# Fitting a minibinder to the enterocin A immunity protein

A phenylalanine projects from a helix of the enterocin A immunity protein, with leucines and a valine nearby and polar residues around them. This patch on the bacterial target is the site for an 87-residue helical minibinder.

Target sequence: MKWFAGGSERSVKALELIQNLQNSIEGKSEQKEISQLFQRYQSELESNASSVPFILSRMNVELFEVLTKHKINLSSEQLELLKELQKLSQIRYGY

Starting binder: SNESKQIIEFIELVLAAMGKEFREEFKKFVKEIEKKGIDDLETVAKELKKFFKRMAKRMKKAGDEEAKEFIKILERLIKILEKLLKN

Predicted structure:
């Protein structure tokens, strides 16, 4: 079943991408804070409490803060997962 | 520096939810930084803070209720950059 443009399709895809990000950071102490951040936003996505683009935008701001605080560099794989999440964040001007 | 390039790339990811006009303004900002040869982390962060303050001020003047979420995002980014500059 193809999920299209609706909130539940974006939520399912976003949850998949965030889970992949969580799996990629397992085992590093600095990344434990990142994993907890992802878990909070996964819960928010599962609850459908607000729109996917705004949930992801807030998550990305918190992630930026954590990465700059600890001077963490993301791998190319992690950056590609974030770029896929970025496509889900676009509301009016993305396809 | 690699650190400044990563920050700019990540900010592009954060700003994906914002309108096309804002994303285009950010691309112009990045090109101007590159043209001036600015690549050290401290200077890039100061210029980013100035850019975000200008954009937040423009959004507040427009008075759009829909812009409130984006203004909060910009204000959070400014605070993050201020912490970075203090460390």
């Amino acid at each position: 079943m193809k999920w299209f443009a609706g909130g539940s399709e974006r939520s399912v895809k976003a949850l998949e991408l965030i889970q992949n990000l969580q799996n990629s950071i397992e085992g590093k102490s600095e990344q434990k804070e990142i994993s907890q951040l992802f878990q909070r936003y996964q819960s928010e996505l599962e609850s459908n409490a607000s729109s996917v683009p705004f949930i992801l935008s807030r998550m990305n701001v918190e992630l930026f803060e954590v990465l700059t605080k600890h001077k963490i560099n993301l791998s190319s794989e992690q950056l590609e997962l974030l770029k896929e999440l970025q496509k889900l964040s676009q509301i009016r001007y993305g396809y | 520096s690699n650190e400044s390039k990563q920050i700019i790339e990540f900010i592009e990811l954060v700003l994906a939810a914002m309108g096309k006009e804002f994303r285009e303004e950010f691309k112009k900002f990045v090109k101007e930084i590159e043209k001036k040869g600015i690549d050290d982390l401290e200077t890039v962060a100061k210029e980013l803070k100035k850019f975000f303050k200008r954009m937040a001020k423009r959004m507040k003047k427009a008075g759009d209720e829909e812009a409130k979420e984006f203004i909060k995002i910009l204000e959070r980014l400014i605070k993050i950059l201020e912490k970075l500059l203090k460390n």

The structures and binding outcomes here are all computed, and none has been measured.

At the start, binder helices 1 and 4 meet over that phenylalanine, the target's Phe64. Each mutant is built from and compared with the reference, the best design so far. Replacements are always in the binder, and the residues they contact belong to the target.

## Helices 1 and 4 around Phe64

What comes of changing phenylalanine 10 to methionine and glutamate 69 to methionine?

Predicted binding is improved, and the mutant becomes the reference. In helix 1, Met10 keeps the old ring's contacts with Leu63, Phe64 and Leu67 but gives up Leu82. In helix 4, Met69 lies against Phe54 as the glutamate did, while binder Phe70 leaves it. Flexible, nonpolar methionine may suit both surfaces, though neither replacement is tested alone.

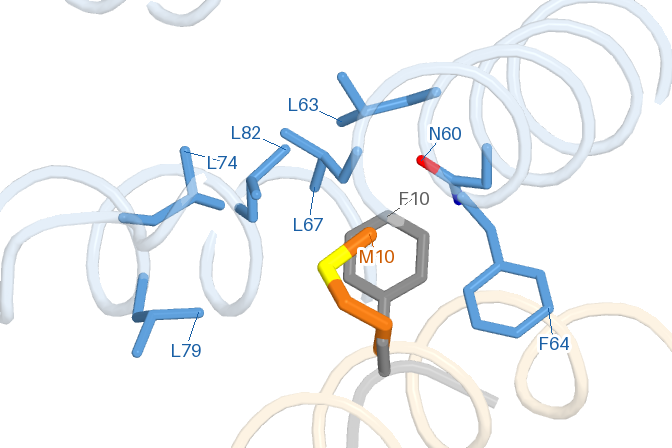
Phenylalanine 10 to methionine near Leu63, Phe64, Leu67 and Leu82, with the old side chain gray, the new one orange and target residues blue. Throughout, dashed lines are the polar contacts of just the one model drawn; only those that persist from model to model count as bonds in the text.

How does the binder take alanine 17 to proline, methionine 55 to isoleucine, lysine 86 to asparagine and asparagine 87 to serine?

The set is predicted to be harmless but no help, so the reference stays. Pro17, like the alanine, only grazes Ser57 and Ser89. The other three positions have no lasting contact with the target before or after.

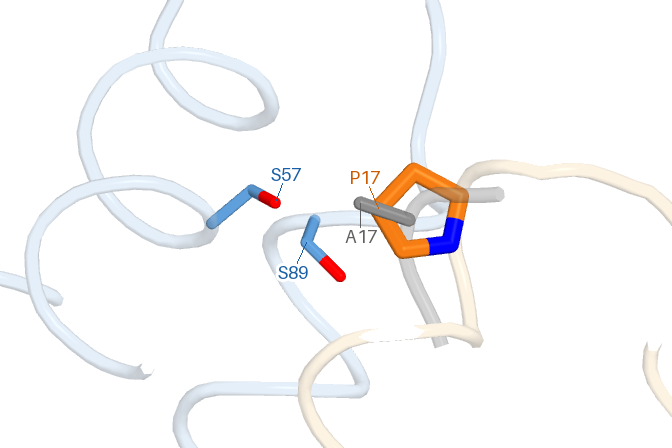
Alanine 17 to proline beside target Ser57 and Ser89.

What about isoleucine 7 to valine, glutamate 9 to phenylalanine and leucine 77 to lysine?

Predicted affinity decreases sharply, and the mutant cannot be placed on the target with confidence. In the reference, Ile7 and Leu77 both rest on Phe64, while Glu9 just brushes Leu79. Shortening one partner of that ring and putting a charge on another plausibly weakens the hydrophobic center.

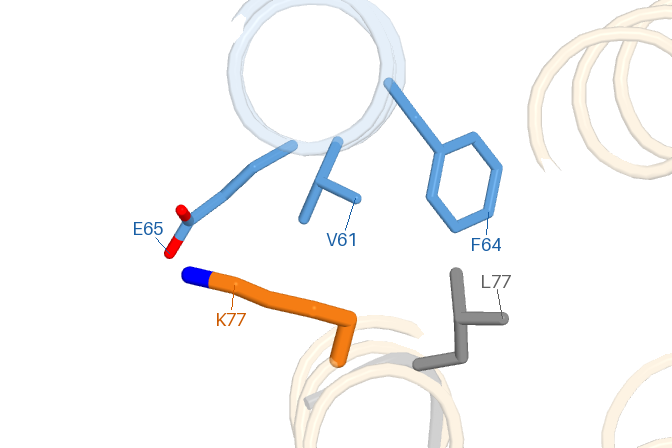
Leucine 77 to lysine, laid onto the earlier design's pose, near target Val61, Phe64 and Glu65.

Within helix 1, what follows from glutamine 6 to aspartate, isoleucine 7 to phenylalanine and leucine 13 to threonine?

This is a much poorer predicted binder, with no reliable pose. Gln6 had hydrogen-bonded to the backbone of Ile72 and Leu74, Ile7 had touched Phe64, and Leu13 had covered Leu82, Lys83 and Gln86. Aspartate cannot donate those hydrogen bonds, phenylalanine needs more room and threonine offers less nonpolar surface, so any of them could be responsible.

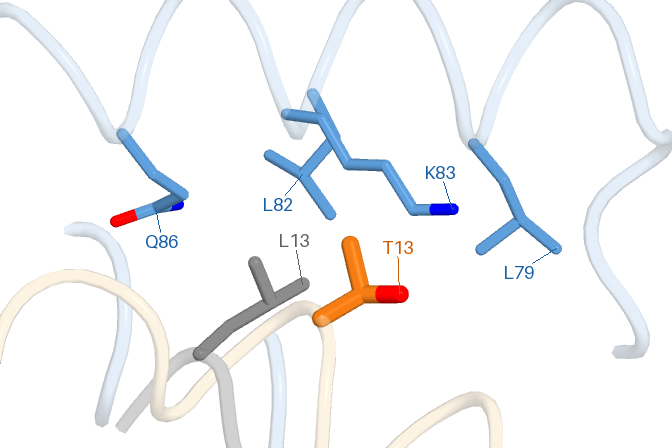
Leucine 13 to threonine near target Leu82, Lys83 and Gln86.

Where do glutamate 9 to tryptophan and arginine 76 to valine leave the design?

It comes out behind in the prediction, and its placement is uncertain. Arg76 had stretched across Val61 and formed a salt bridge with Glu65, which short, uncharged valine cannot do. That is a likely cost, although the bulky tryptophan near Leu79 may contribute.

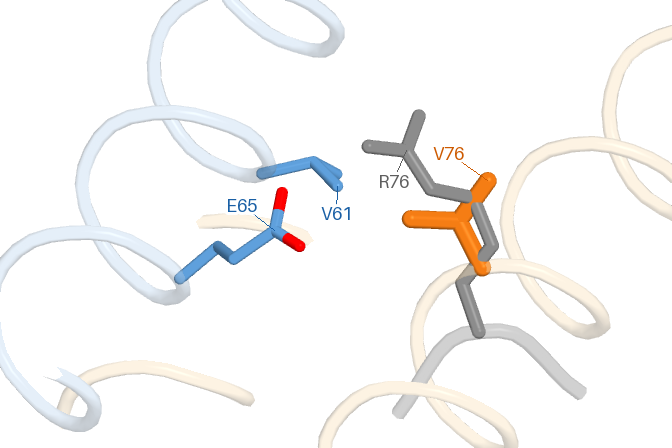
Arginine 76 to valine beside target Val61 and Glu65.

What is the effect of glutamine 6 to glutamate, isoleucine 11 to valine and lysine 83 to glutamate?

Predicted binding is reduced, again without a trustworthy pose. Glutamate at 6 has no amide to donate to the backbone of Ile72 and Leu74, and valine shortens a side chain that reached Phe64. Binder Lys83 had only skimmed Glu65, but an acid there might repel it.

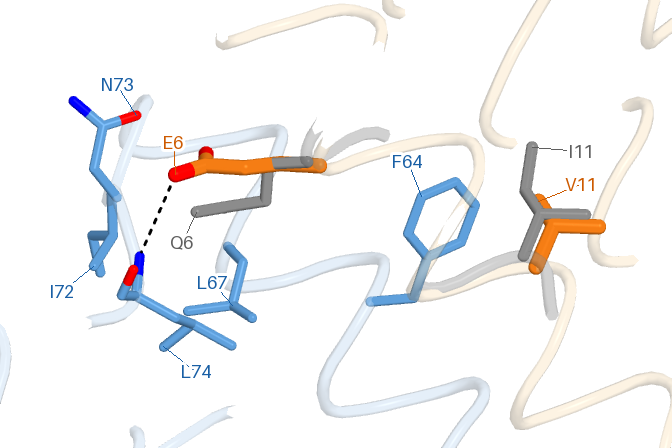
Glutamine 6 to glutamate and isoleucine 11 to valine near target Phe64, Ile72 and Leu74.

## The flanks of the patch

How does a mutant with glutamate 12 to tyrosine, glutamate 21 to lysine and isoleucine 80 to valine fare?

It comes out ahead in the prediction and takes over as the reference. Val80, in helix 4, keeps Phe64 and Glu65 and adds Thr68. Tyr12 touches Gln86 as lightly as the glutamate did, and Lys21 makes no steady contact. Elsewhere, binder Gln6 gains packing with Leu74, Leu13 trades Leu82 for Asn60 and Leu85, and Ala16 leaves Gln86. The smaller valine may let the helices settle differently, though removing two negative charges could also matter.

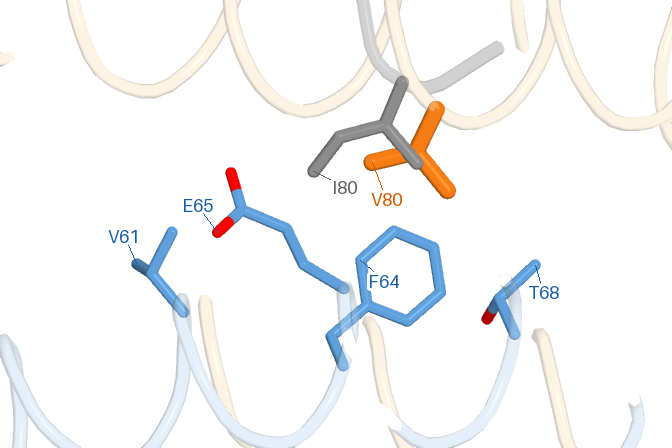
Isoleucine 80 to valine among target Phe64, Glu65 and Thr68.

What happens with glutamine 6 to asparagine, leucine 13 to glutamate, alanine 16 to leucine and valine 80 to isoleucine?

The combination is predicted to be very harmful, leaving no dependable pose. Glutamate puts a charge where Leu13 met Asn60, Leu85 and Gln86, and leucine may crowd the spot Ala16 fills against Ser89 and Gln90. Asparagine may fall short of the Ile72 and Leu74 backbone, and position 80 reverts to its bulkier form.

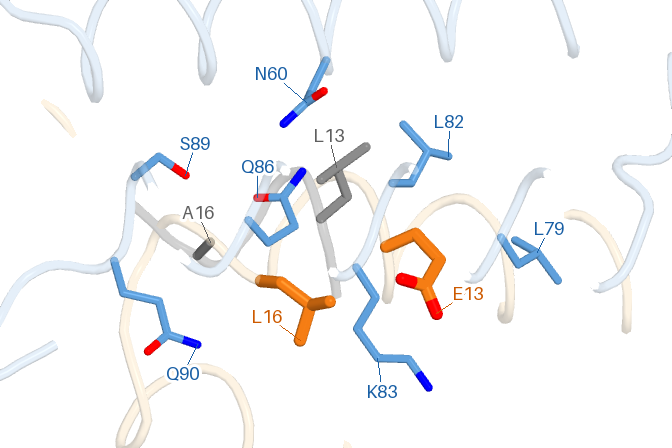
Leucine 13 to glutamate and alanine 16 to leucine near target Asn60, Gln86, Ser89 and Gln90.

And glutamate 9 to lysine, tyrosine 12 to valine, leucine 13 to isoleucine and alanine 17 to serine?

Predicted affinity falls a long way. Ile13 touches Leu82 alone, giving up Asn60, Leu85, Gln86 and a backbone hydrogen bond to Asn60. Ser17 swaps packing on Ile91 for a hydrogen bond to Ser57, and binder Ala16 slips from Ser89 and Gln90 to Gln86. With positions 9 and 12 still marginal, the pattern suggests that helix 1 sits less well.

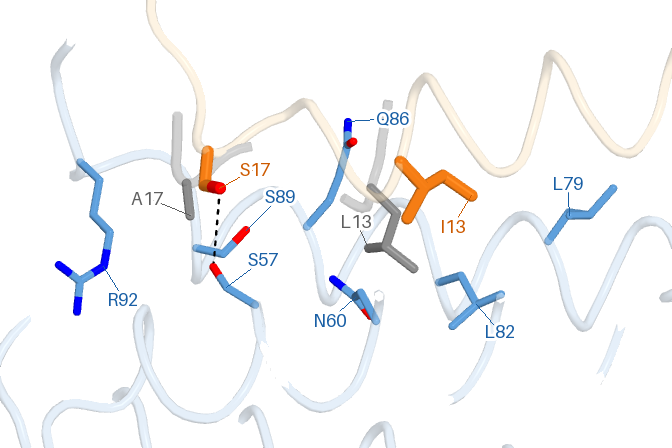
Leucine 13 to isoleucine and alanine 17 to serine near target Ser57, Asn60, Leu82 and Gln86.

What do glutamate 9 to threonine, phenylalanine 29 to threonine and lysine 72 to glutamate do?

They make a poorer predicted binder. Thr9 rests on Leu79, where the glutamate only grazed Lys83, and binder Leu13 moves from Leu85 to Leu82. Positions 29 and 72 have no regular target contact either way, so the interface explains little. Losing the phenylalanine in helix 2 might loosen the binder's own fold.

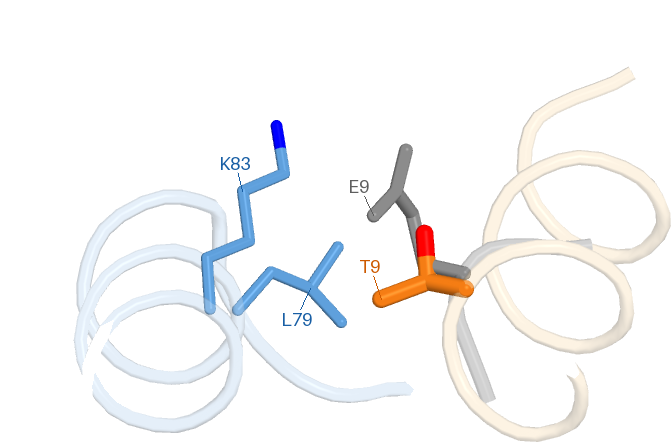
Glutamate 9 to threonine beside target Leu79 and Lys83.

What results from glutamate 3 to methionine, glutamate 9 to threonine and phenylalanine 70 to tyrosine?

Predicted affinity increases, and all three enter the reference. Met3 lies along Lys71 and Asn73 in a target loop that the glutamate hardly reached. Tyr70 meets Tyr95, the target's terminal residue, which Phe70 did not. Binder Glu66 joins it there, while Ile7 gains Thr68 and Val14 gains Phe64. Thr9 makes only light contacts and also appears in a losing mutant, so the other two seem likelier sources of the gain.

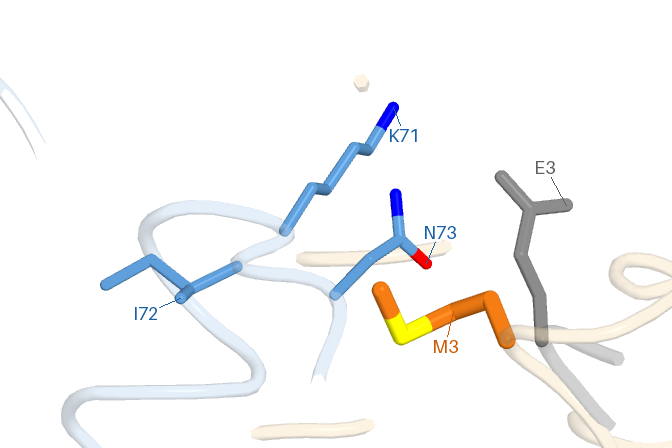
Glutamate 3 to methionine beside target Lys71, Ile72 and Asn73.

## Helix 1 and the target's C-terminal end

How do leucine 13 to phenylalanine, lysine 21 to arginine and tyrosine 70 to tryptophan compare?

Predicted binding is reduced. Phe13 keeps Asn60 and Gln86 and reaches Leu82 and Lys83, but loses Leu85 and the backbone hydrogen bond to Asn60. Binder Lys21 and Tyr70 had both held Tyr95, and neither successor does. The larger side chains may fit less neatly.

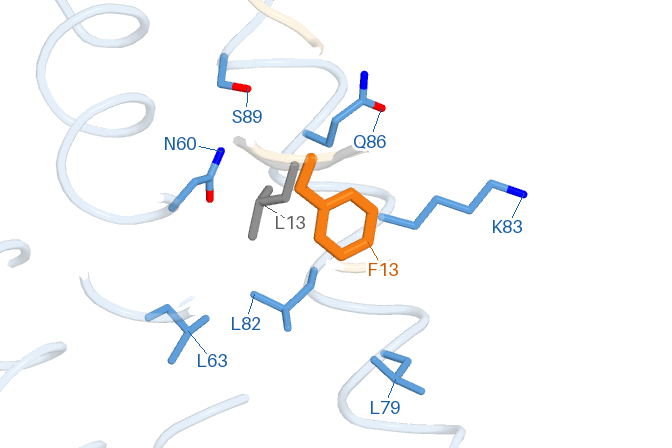
Leucine 13 to phenylalanine among target Asn60, Leu82, Lys83 and Gln86.

What is the outcome of alanine 17 to methionine with leucine 84 to tyrosine?

The mutant comes out far behind in the prediction. Both residues gain contact: Met17 presses on Ser57 and Ile91, which alanine only brushed, and Tyr84 adds Thr68 to Lys71. But binder Met3 loses Asn73, Ile7 loses Thr68, and Lys21 loses its backbone hydrogen bond with Tyr95. Bulk at opposite ends of the interface may push the binder out of position.

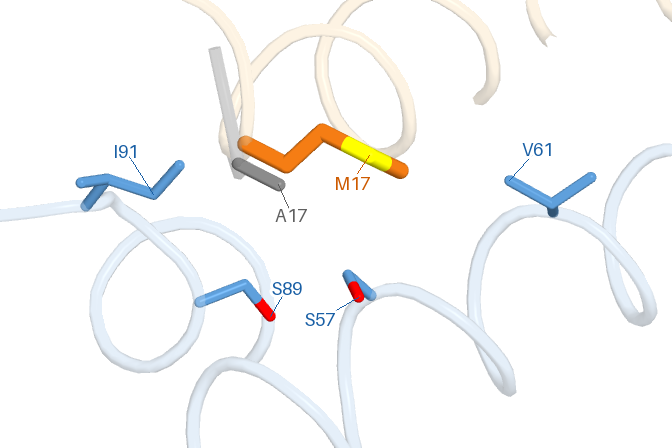
Alanine 17 to methionine near target Ser57, Ser89 and Ile91.

What about valine 14 to leucine with leucine 84 to valine?

The pair is predicted to be strongly harmful. Leu14 adds Asn60 to the valine's contacts with Val61 and Phe64, while binder Leu13 loses both its packing and its hydrogen bond there, as though displaced. Near the end of helix 4, Val84 lets go of Lys71 and scarcely reaches Thr68.

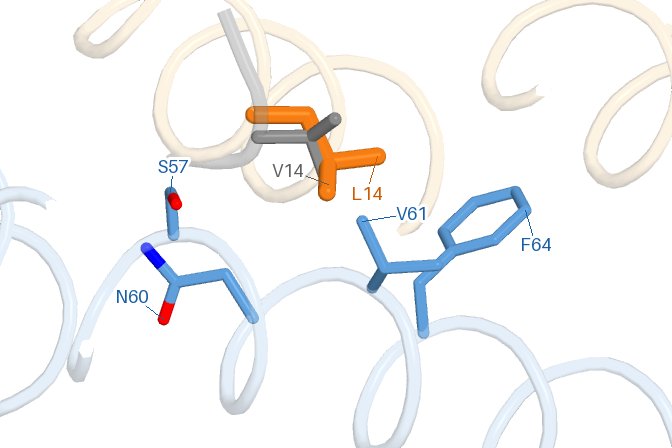
Valine 14 to leucine beside target Asn60, Val61 and Phe64.

How does the design respond to leucine 13 to lysine and leucine 77 to isoleucine?

Predicted affinity decreases steeply. Lys13 touches Leu82 and Gln86 but abandons Asn60 and Leu85, and binder Ala16 comes away from Ser89 and Gln90. Ile77 still meets Phe64, so the charge among the target's leucines is the likelier cause.

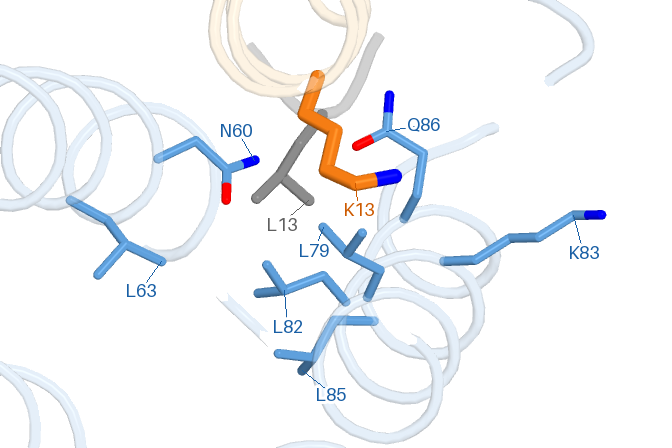
Leucine 13 to lysine near target Asn60, Leu82, Leu85 and Gln86.

What follows lysine 20 to phenylalanine, glutamate 66 to glutamine and tyrosine 70 to arginine?

The result is a poorer predicted binder. All three old residues engaged Tyr95, Lys20 through its backbone, and none of the new ones holds a target contact. Binder Lys21 and Phe22 also lose backbone hydrogen bonds with Tyr95, and Arg23 leaves Gln90. Releasing the target's tail may explain the drop.

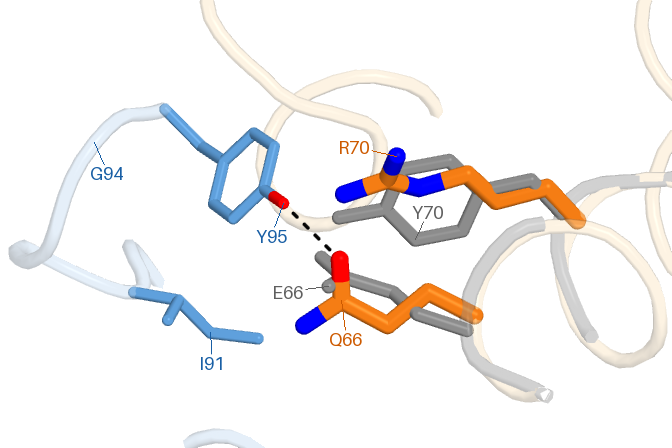
Glutamate 66 to glutamine and tyrosine 70 to arginine near target Ile91, Gly94 and Tyr95.

What comes of glutamine 6 to valine, isoleucine 11 to threonine, leucine 13 to valine and alanine 17 to proline?

Predicted binding is improved, making this the reference. Val6 gives up Leu79 and the hydrogen bonds to the Ile72 and Leu74 backbone, but keeps its packing on Asn73 and Leu74 and adds Leu67. Binder Asn2 now bonds to the Leu74 backbone. Val13 loses the hydrogen bond to Asn60 yet touches Asn60, Leu82, Leu85 and Gln86 together. Thr11 eases off Phe64, Pro17 stays peripheral, and binder Ala16 and Lys21 lose backbone bonds to the tail. Compact side chains may seat helix 1 more snugly, but no single replacement can be credited.

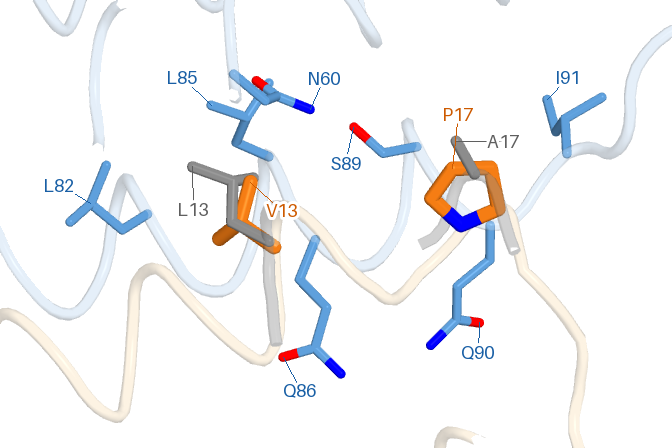
Leucine 13 to valine and alanine 17 to proline near target Asn60, Leu82, Leu85, Gln86 and Ser89.

## The whole interface

That mutant is the best overall, a far better predicted binder than the start, with a confidently modelled interface.

Final binder: SNMSKVIITMTYVVLAPMGKKFREEFKKFVKEIEKKGIDDLETVAKELKKFFKRMAKRMKKAGDEEAKMYIKILERLIKVLEKLLKN

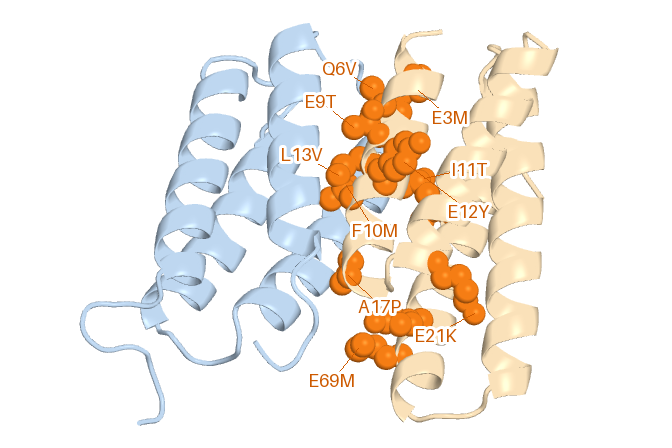
The final complex, with the target pale blue, the binder pale orange and side chains that differ from the start as orange spheres.

What does this target want from a binder?

The predictions favor moderately sized nonpolar side chains around target Phe64, supplied by binder Ile7, Met10, Val14, Leu77 and Val80. Position 13 does best with leucine or valine, facing Asn60, Leu85 and Gln86. Mutants with a charged, polar or aromatic residue there all fall behind, as does one with isoleucine, although each carries other replacements.

At the edges, the favored design has Asn2, Met3 and Val6 along the target loop from Lys71 to Leu74, Arg76 paired with Glu65, and Leu84 reaching Thr68 and Lys71. Positions 16 and 17 stay compact near Ser89. The tail is less certain: binder Glu66 pairs with Arg92, but the best design has no firm contact with Tyr95.

The predictions argue against charges at binder positions 13 and 77, acids at 6, and extra bulk at 14, 16 or 17. A larger side chain can gain contacts of its own while the rest of the interface loses its fit.